Mutational steps in the design of a minibinder against a PssE/Cps14G family glycosyltransferase

The target is a PssE/Cps14G family polysaccharide biosynthesis glycosyltransferase from Bacteroidota, possibly a single domain of it.

Target sequence: MILVLLGTFPTQFERPLVAIDSLCREGIIREKVIVQNGFTEFPSQYLSYKPFLPVEELDQLYKEARIIISHAGSGSLLKGLKMGKKIIAIPRMPKYGEVVDEHQMEILSEFEKENYLLGWRESDDLKELLLRINKFEPQPFVSKKQNIIDFLDSYINAL

Starting binder sequence: DEELEKELKKLMEEAKELSKTDSDTAKDFYKELMSGKMIFNIELYKGDPEFYKELIKKLKIVLKKMKKKIKKLKKEKKKQ

Here is the predicted structure of the unmutated complex.
Amino acid sequence: MILVLLGTFPTQFERPLVAIDSLCREGIIREKVIVQNGFTEFPSQYLSYKPFLPVEELDQLYKEARIIISHAGSGSLLKGLKMGKKIIAIPRMPKYGEVVDEHQMEILSEFEKENYLLGWRESDDLKELLLRINKFEPQPFVSKKQNIIDFLDSYINAL
Amino acid sequence: DEELEKELKKLMEEAKELSKTDSDTAKDFYKELMSGKMIFNIELYKGDPEFYKELIKKLKIVLKKMKKKIKKLKKEKKKQ
């Protein structure tokens, strides 16, 4: 099963759904696709929509997912990473009216630097990303507590 | 814990206000604090209240020391 997470932000985010629906129609995606679509509306005979999910039901879908395609919200990405899931992340972008700032692109950049997931940017093709994700070995998640403490301590000691 | 997250957000707003002063240290601190990397790291641990308490404690110390330094610099500029 493919789990698609658009988040709950009130703006439309149909861009990933257009591409996913197309691959379903072409017979390239043949497995069940479950979409947490929030406020986004996109008619499709292939996509199973669940606009808002209780935490327990969402946790179960994460466990069952073979691949997660997610907006670049840190909470959604981190949850999948902690479970060792293969993730394709697409950022909401201001130029499409999907968000007001560049925050999701900054989050995506940080996750990509750590080799935790594959990014889905404007120049990327979803069919190719689906082939790549099958062979992708994400880096294990590593605790960053000491990095935060060292940052704060450096200022405490210098001031 | 919802109260710890609210406290942290309040302290981040304090850091933002200090960054609007002539202090390069306050500007650098705020830029690093709000970087995608640092925000990513901090959000990883919002479900760990003991770590969030330590984070908040240290952030309060940084901000207190910064306020003192900024006040000292303003007094020195007025003396000319």

All structures and binding outcomes here are computed, and none is measured.

Step 1 introduces D28→V, F29→T and Y45→R, following which the target is predicted to be bound far worse than by the starting design, the first parent. The variant cannot be placed reliably on the target. In the parent, helix 2 residue D28 only grazes target Y155, while F29 lies against target F151, L152 and Y155. Y45, in helix 3, hydrogen-bonds to the target's S143–K145 stretch. Threonine may cover the hydrophobic patch poorly, and arginine may be repelled by target K144 and K145.

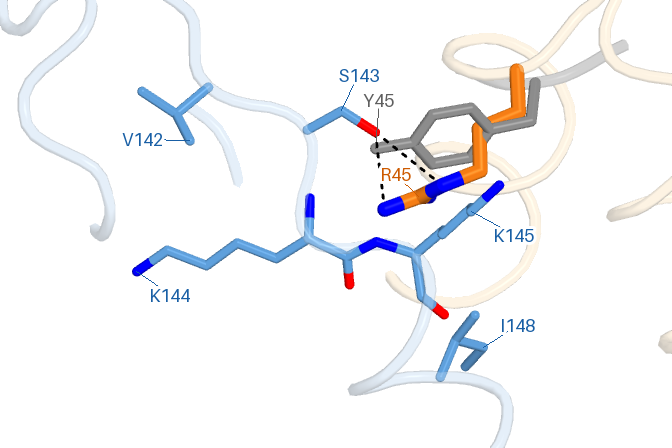
Y45→R beside target S143, K144, K145 and I148, with the old side chain in gray, the new in orange and target residues in blue. The close-ups each come from a single predicted structure, whose polar contacts are dashed; the text counts only contacts that most of the models share.

Step 2 combines M38→Y, F51→A and K58→W, and the predicted verdict for binding is severe impairment. No dependable complex emerges. The parent's M38 meets target I148 and F151, and its helix 4 residue F51 covers target K145, I148 and I149. K58 runs along target I149, L152 and I156 and forms a salt bridge with D153. Alanine gives up nonpolar surface and tryptophan cannot make the bridge, so either could contribute.

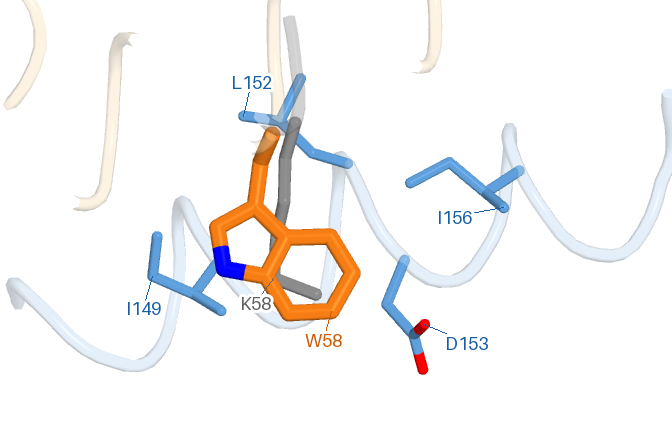
K58→W near target I149, L152, D153 and I156.

In step 3, the predicted grip of the G36→E, F51→N, K65→M variant loosens. Where G36 merely brushes target E110, glutamate gains a salt bridge with target K113 but sits near the like charge of E110. N51 keeps none of the phenylalanine's contacts. M65 touches target I156 and L159 but cannot donate the lysine's hydrogen bond to the I156 backbone. These losses plausibly outweigh the new bridge.

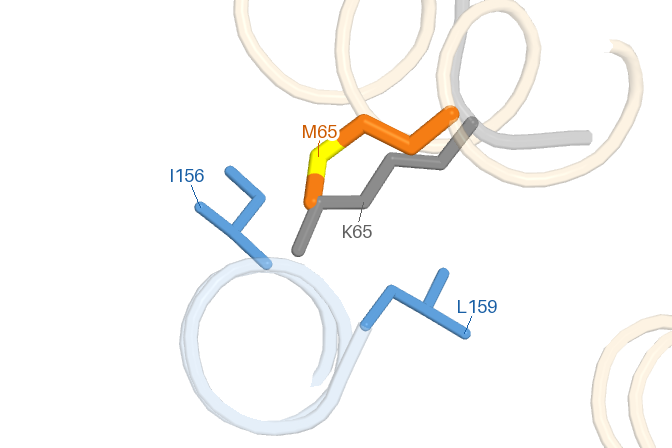
K65→M near target I156 and L159.

Following N41→Q, K58→R and V62→R in step 4, the target is expected to be bound much worse than by the parent. The binder's position becomes uncertain. N41 originally touches target K144 and I148, and V62 nestles against target Y155 and I156. Arginine preserves the charge at 58 but brings a long, charged group to a hydrophobic site at 62, making that mutation the likeliest cause, though it is not tested alone.

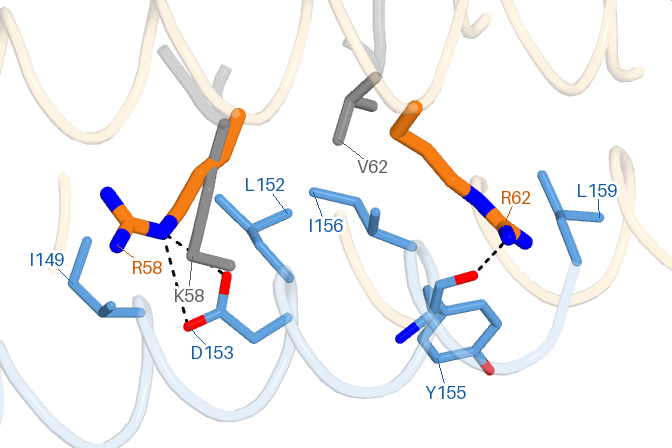
K58→R and V62→R near target I149, L152, D153, Y155, I156 and L159.

Step 5 introduces F40→R alone, and the computed verdict for binding is essentially no change. The helix 3 phenylalanine rests on target F111 and Y116, whereas the arginine finds no lasting partner. Binder L44 and Y45 also shed some contacts. The aromatic contact at 40 therefore seems dispensable in this parent, which is retained.

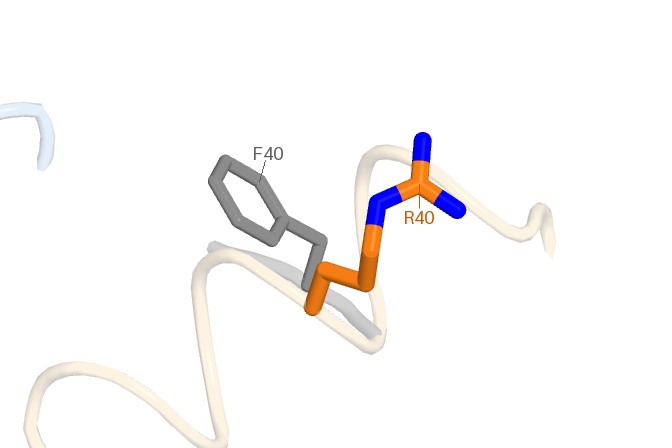
F40→R, with the old binder overlaid on the new pose and no target residue near enough to draw.

In step 6, the modelled grip of the F29→V, F40→M, V62→F variant weakens. V29 still reaches target F151 and Y155 but loses L152 and a backbone hydrogen bond to Y155. M40 shifts to target H103, E106 and I107, and F62 adds target L159 to the valine's contacts. Since step 5 tolerates losing F40, the smaller residue at 29 or the bulkier one at 62 is more suspect.

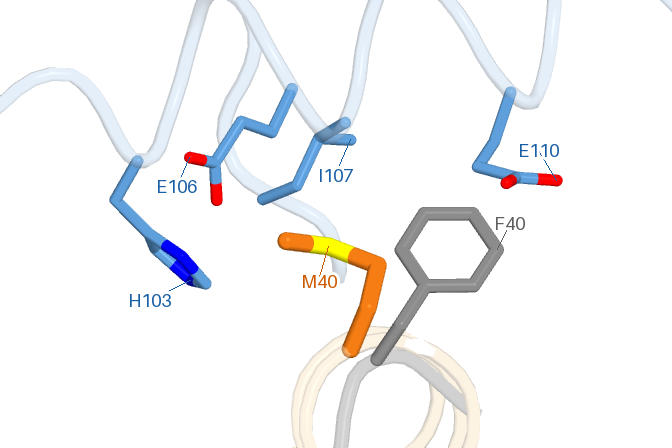
F40→M near target H103, E106, I107 and E110, with the old binder overlaid on the new pose.

Following E2→K, K37→E and F40→K in step 7, the target is predicted to be bound about as well as by the parent, which stays in place. Position 2, in helix 1, makes no lasting contact as either residue. K37 lies against target E110, whereas E37 only skims target K144. K40 takes over at E110 with a salt bridge, perhaps offsetting the loss of the aromatic contacts.

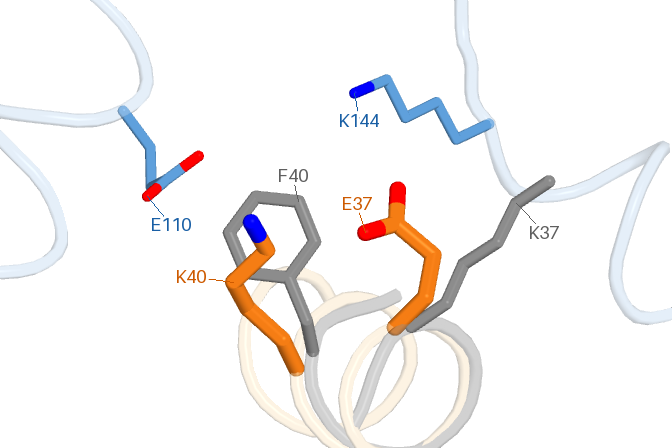
F40→K and K37→E near target E110 and K144, with the old binder overlaid on the new pose.

If E32→M, F51→D and K58→V are introduced, as in step 8, the predicted result is a large impairment of binding. No credible arrangement is found. The parent's E32 touches target F151, which methionine could presumably do too. Aspartate, however, puts a charge where F51 covers target I148 and I149, and valine cannot pair with target D153. As in step 2, the effects at 51 and 58 cannot be separated.

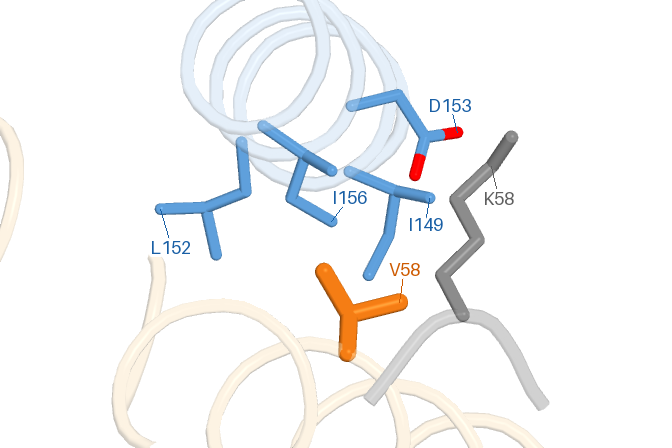
K58→V near target I149, L152, D153 and I156.

In step 9, the predicted grip of the F40→R, N41→Q, L44→Y variant tightens. R40 now forms a salt bridge with target E110 and lies against F111 and F141. Q41 keeps target I148 and gains a backbone hydrogen bond to S143. Y44 retains the leucine's backbone hydrogen bond to target K82 and contact with F141, trading L78 and K144 for S143. Because F40→R alone is neutral, the gain probably needs one or both neighboring mutations. This variant becomes the parent.

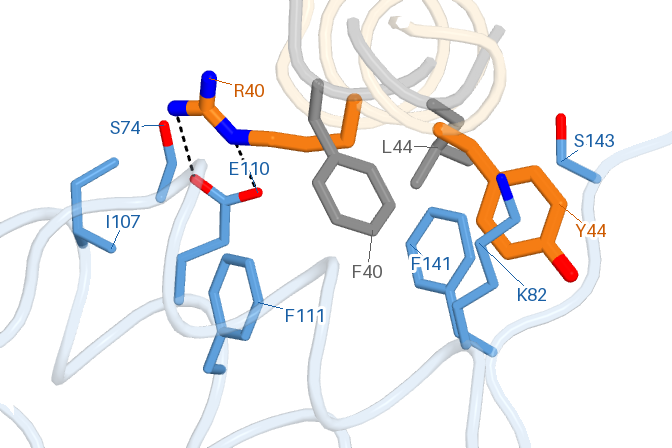
F40→R and L44→Y near target S74, K82, I107, E110, F111, F141 and S143.

Following D28→M, E54→I and K65→V in step 10, the target is predicted to be bound far worse than by the new parent. Position 28 remains marginal to target Y155, and I54 loses the glutamate's contact with target I149. V65 keeps target L159 but, like methionine in step 3, forfeits the hydrogen bond to the I156 backbone. Binder R40 also loses its salt bridge, suggesting that the disturbance spreads across the interface.

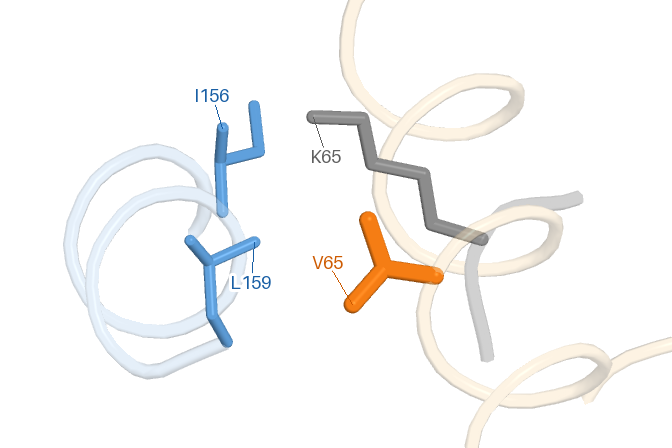
K65→V near target I156 and L159.

Step 11 introduces Y45→D alone, and the computed verdict for binding is improvement. Tyrosine lies across target S143, K144, K145 and I148, hydrogen-bonding to the loop backbone. The smaller aspartate hydrogen-bonds to S143 and touches K145, and its negative charge probably suits this lysine-bearing stretch. Binder R40 also moves from target F111 and F141 toward H103 and E106, gaining a salt bridge with E106. The mutation is carried forward.

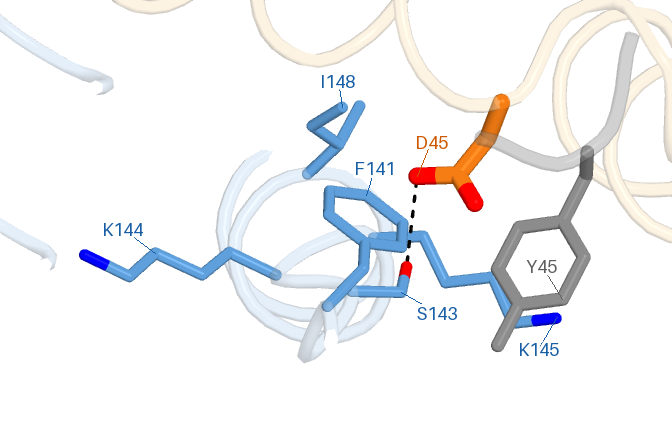
Y45→D near target F141, S143, K144, K145 and I148.

In step 12, the expected grip of the T25→V, M38→V, E54→K variant strengthens. V25, in helix 2, meets target Y155 as threonine does, with a more hydrophobic surface. V38 keeps target I148 but releases F151, and K54 preserves the contact with target I149. Elsewhere, binder E32 gains target Y155, and Q41 hydrogen-bonds to target S143 and reaches K145. A subtle reseating may explain the gain, which cannot be assigned to any one mutation. All three pass into the parent.

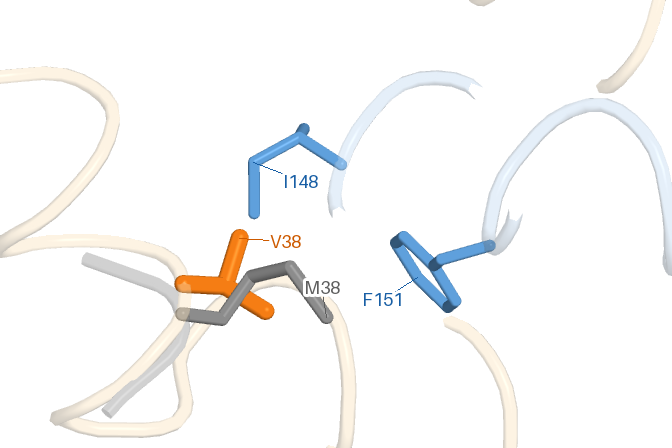
M38→V near target I148 and F151.

Following E32→K, E43→D and L59→R in step 13, the target is predicted to be bound much worse than by the parent. The variant has no trustworthy placement. In the parent, E32 hydrogen-bonds to target Y155, E43 in helix 3 hydrogen-bonds to target S74 and H103, and L59 just reaches target L152. Lysine cannot accept a hydrogen bond as glutamate does, aspartate may fall short of its partners, and arginine could disturb the binder's own packing.

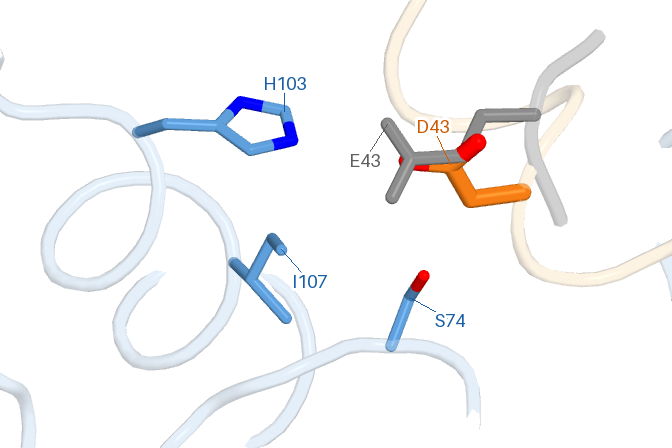
E43→D near target S74, H103 and I107, with the variant overlaid on the earlier design's pose.

Step 14 combines F29→R, V38→F and Q41→E, and the predicted verdict is a major impairment of binding. R29 holds only target Y155, abandoning F151 and L152, and binder E32 loses its hydrogen bond to Y155. F38 still contacts target I148, gaining no partner for its extra bulk. E41 exchanges the hydrogen bond to target S143 for bonds to the K144 and K145 backbone. Uncovering the hydrophobic patch is a plausible cause.

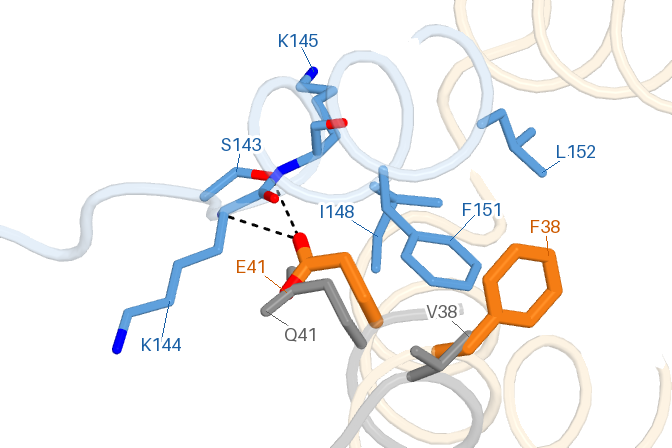
Q41→E and V38→F near target S143, K144, K145, I148, F151 and L152.

In step 15, the modelled grip of the F29→N, E32→F, V38→L variant loosens greatly. N29 hydrogen-bonds to target Y155 but leaves F151 and L152. F32 takes up both, at the cost of the glutamate's bond to Y155. L38 hardly meets target I148, and binder L33 loses target F151. Moving the aromatic ring one helical turn apparently fails to compensate in this combination.

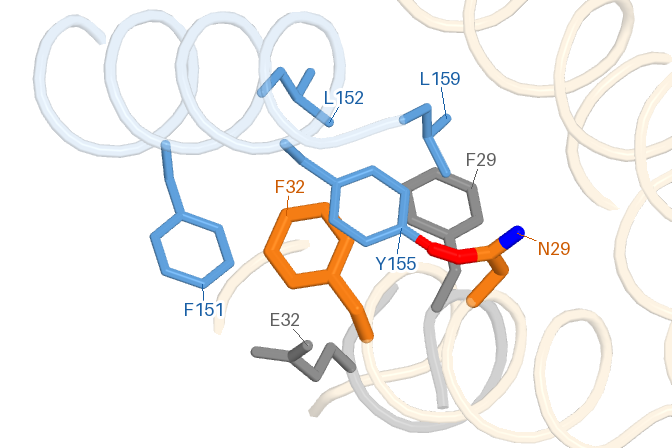
F29→N and E32→F near target F151, L152, Y155 and L159.

Following E32→A, R40→F and Y44→E in step 16, the target is predicted to be bound far worse than by the parent. A32 keeps target F151 but loses Y155. F40 returns to target F111 and Y116, surrendering the salt bridges with E106 and E110. In this parent, Y44 sits among target S74, L78, I107 and F111 and hydrogen-bonds to E110, whereas E44 lies by target K82, F141 and S143. Binder E43 and D45 also lose their hydrogen bonds, so the polar network along helix 3 seems to unravel.

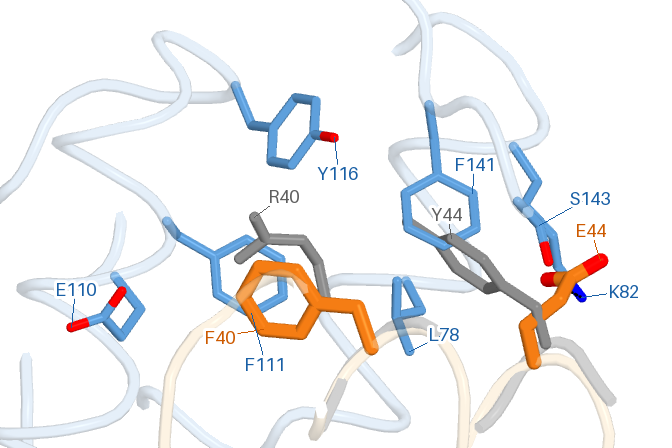
R40→F and Y44→E near target L78, K82, E110, F111, Y116, F141 and S143, with the old binder overlaid on the new pose.

The best design is the step 12 variant, carrying T25→V, M38→V, F40→R, N41→Q, L44→Y, Y45→D and E54→K. It is predicted to bind far better than the starting design, and its interface is modelled with confidence.

Final binder sequence: DEELEKELKKLMEEAKELSKTDSDVAKDFYKELMSGKVIRQIEYDKGDPEFYKKLIKKLKIVLKKMKKKIKKLKKEKKKQ

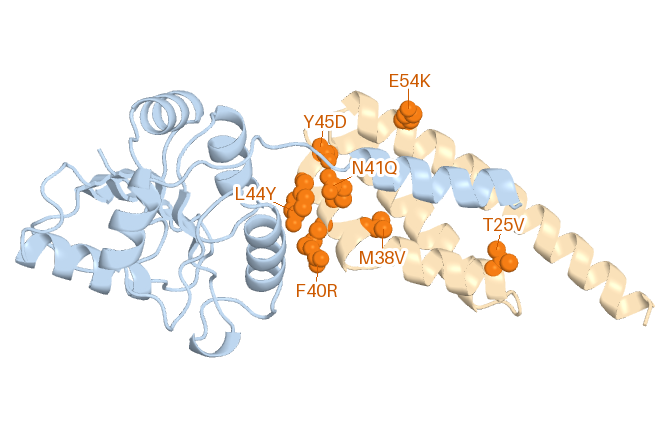
The final complex, with the target in pale blue, the binder in pale orange and side chains that differ from the start as orange spheres.

The predictions favor a binder that covers the hydrophobic face of the target's C-terminal helix, from I148 to I156, and adds polar contacts beside it. That face is served by aromatic residues at binder positions 29 and 51 and compact valines at 25, 38 and 62. At its edges, binder E32 hydrogen-bonds to target Y155, K58 pairs with target D153, and K65 bonds to the target I156 backbone.

Along binder helix 3, the predictions favor arginine at 40 for target E106 and E110, in company with glutamine at 41 for target S143 and tyrosine at 44 for target L78, I107 and F111. Glutamate at 43 reaches target S74 and H103, and acidic residues at 45 and 48 complement target K145. The predictions disfavor smaller or polar residues at 29 and 51, replacement of E32, K58 or K65, and positive charge at 45 or 62. These cautions all come from combined mutations, and only Y45→D shows a predicted gain in isolation.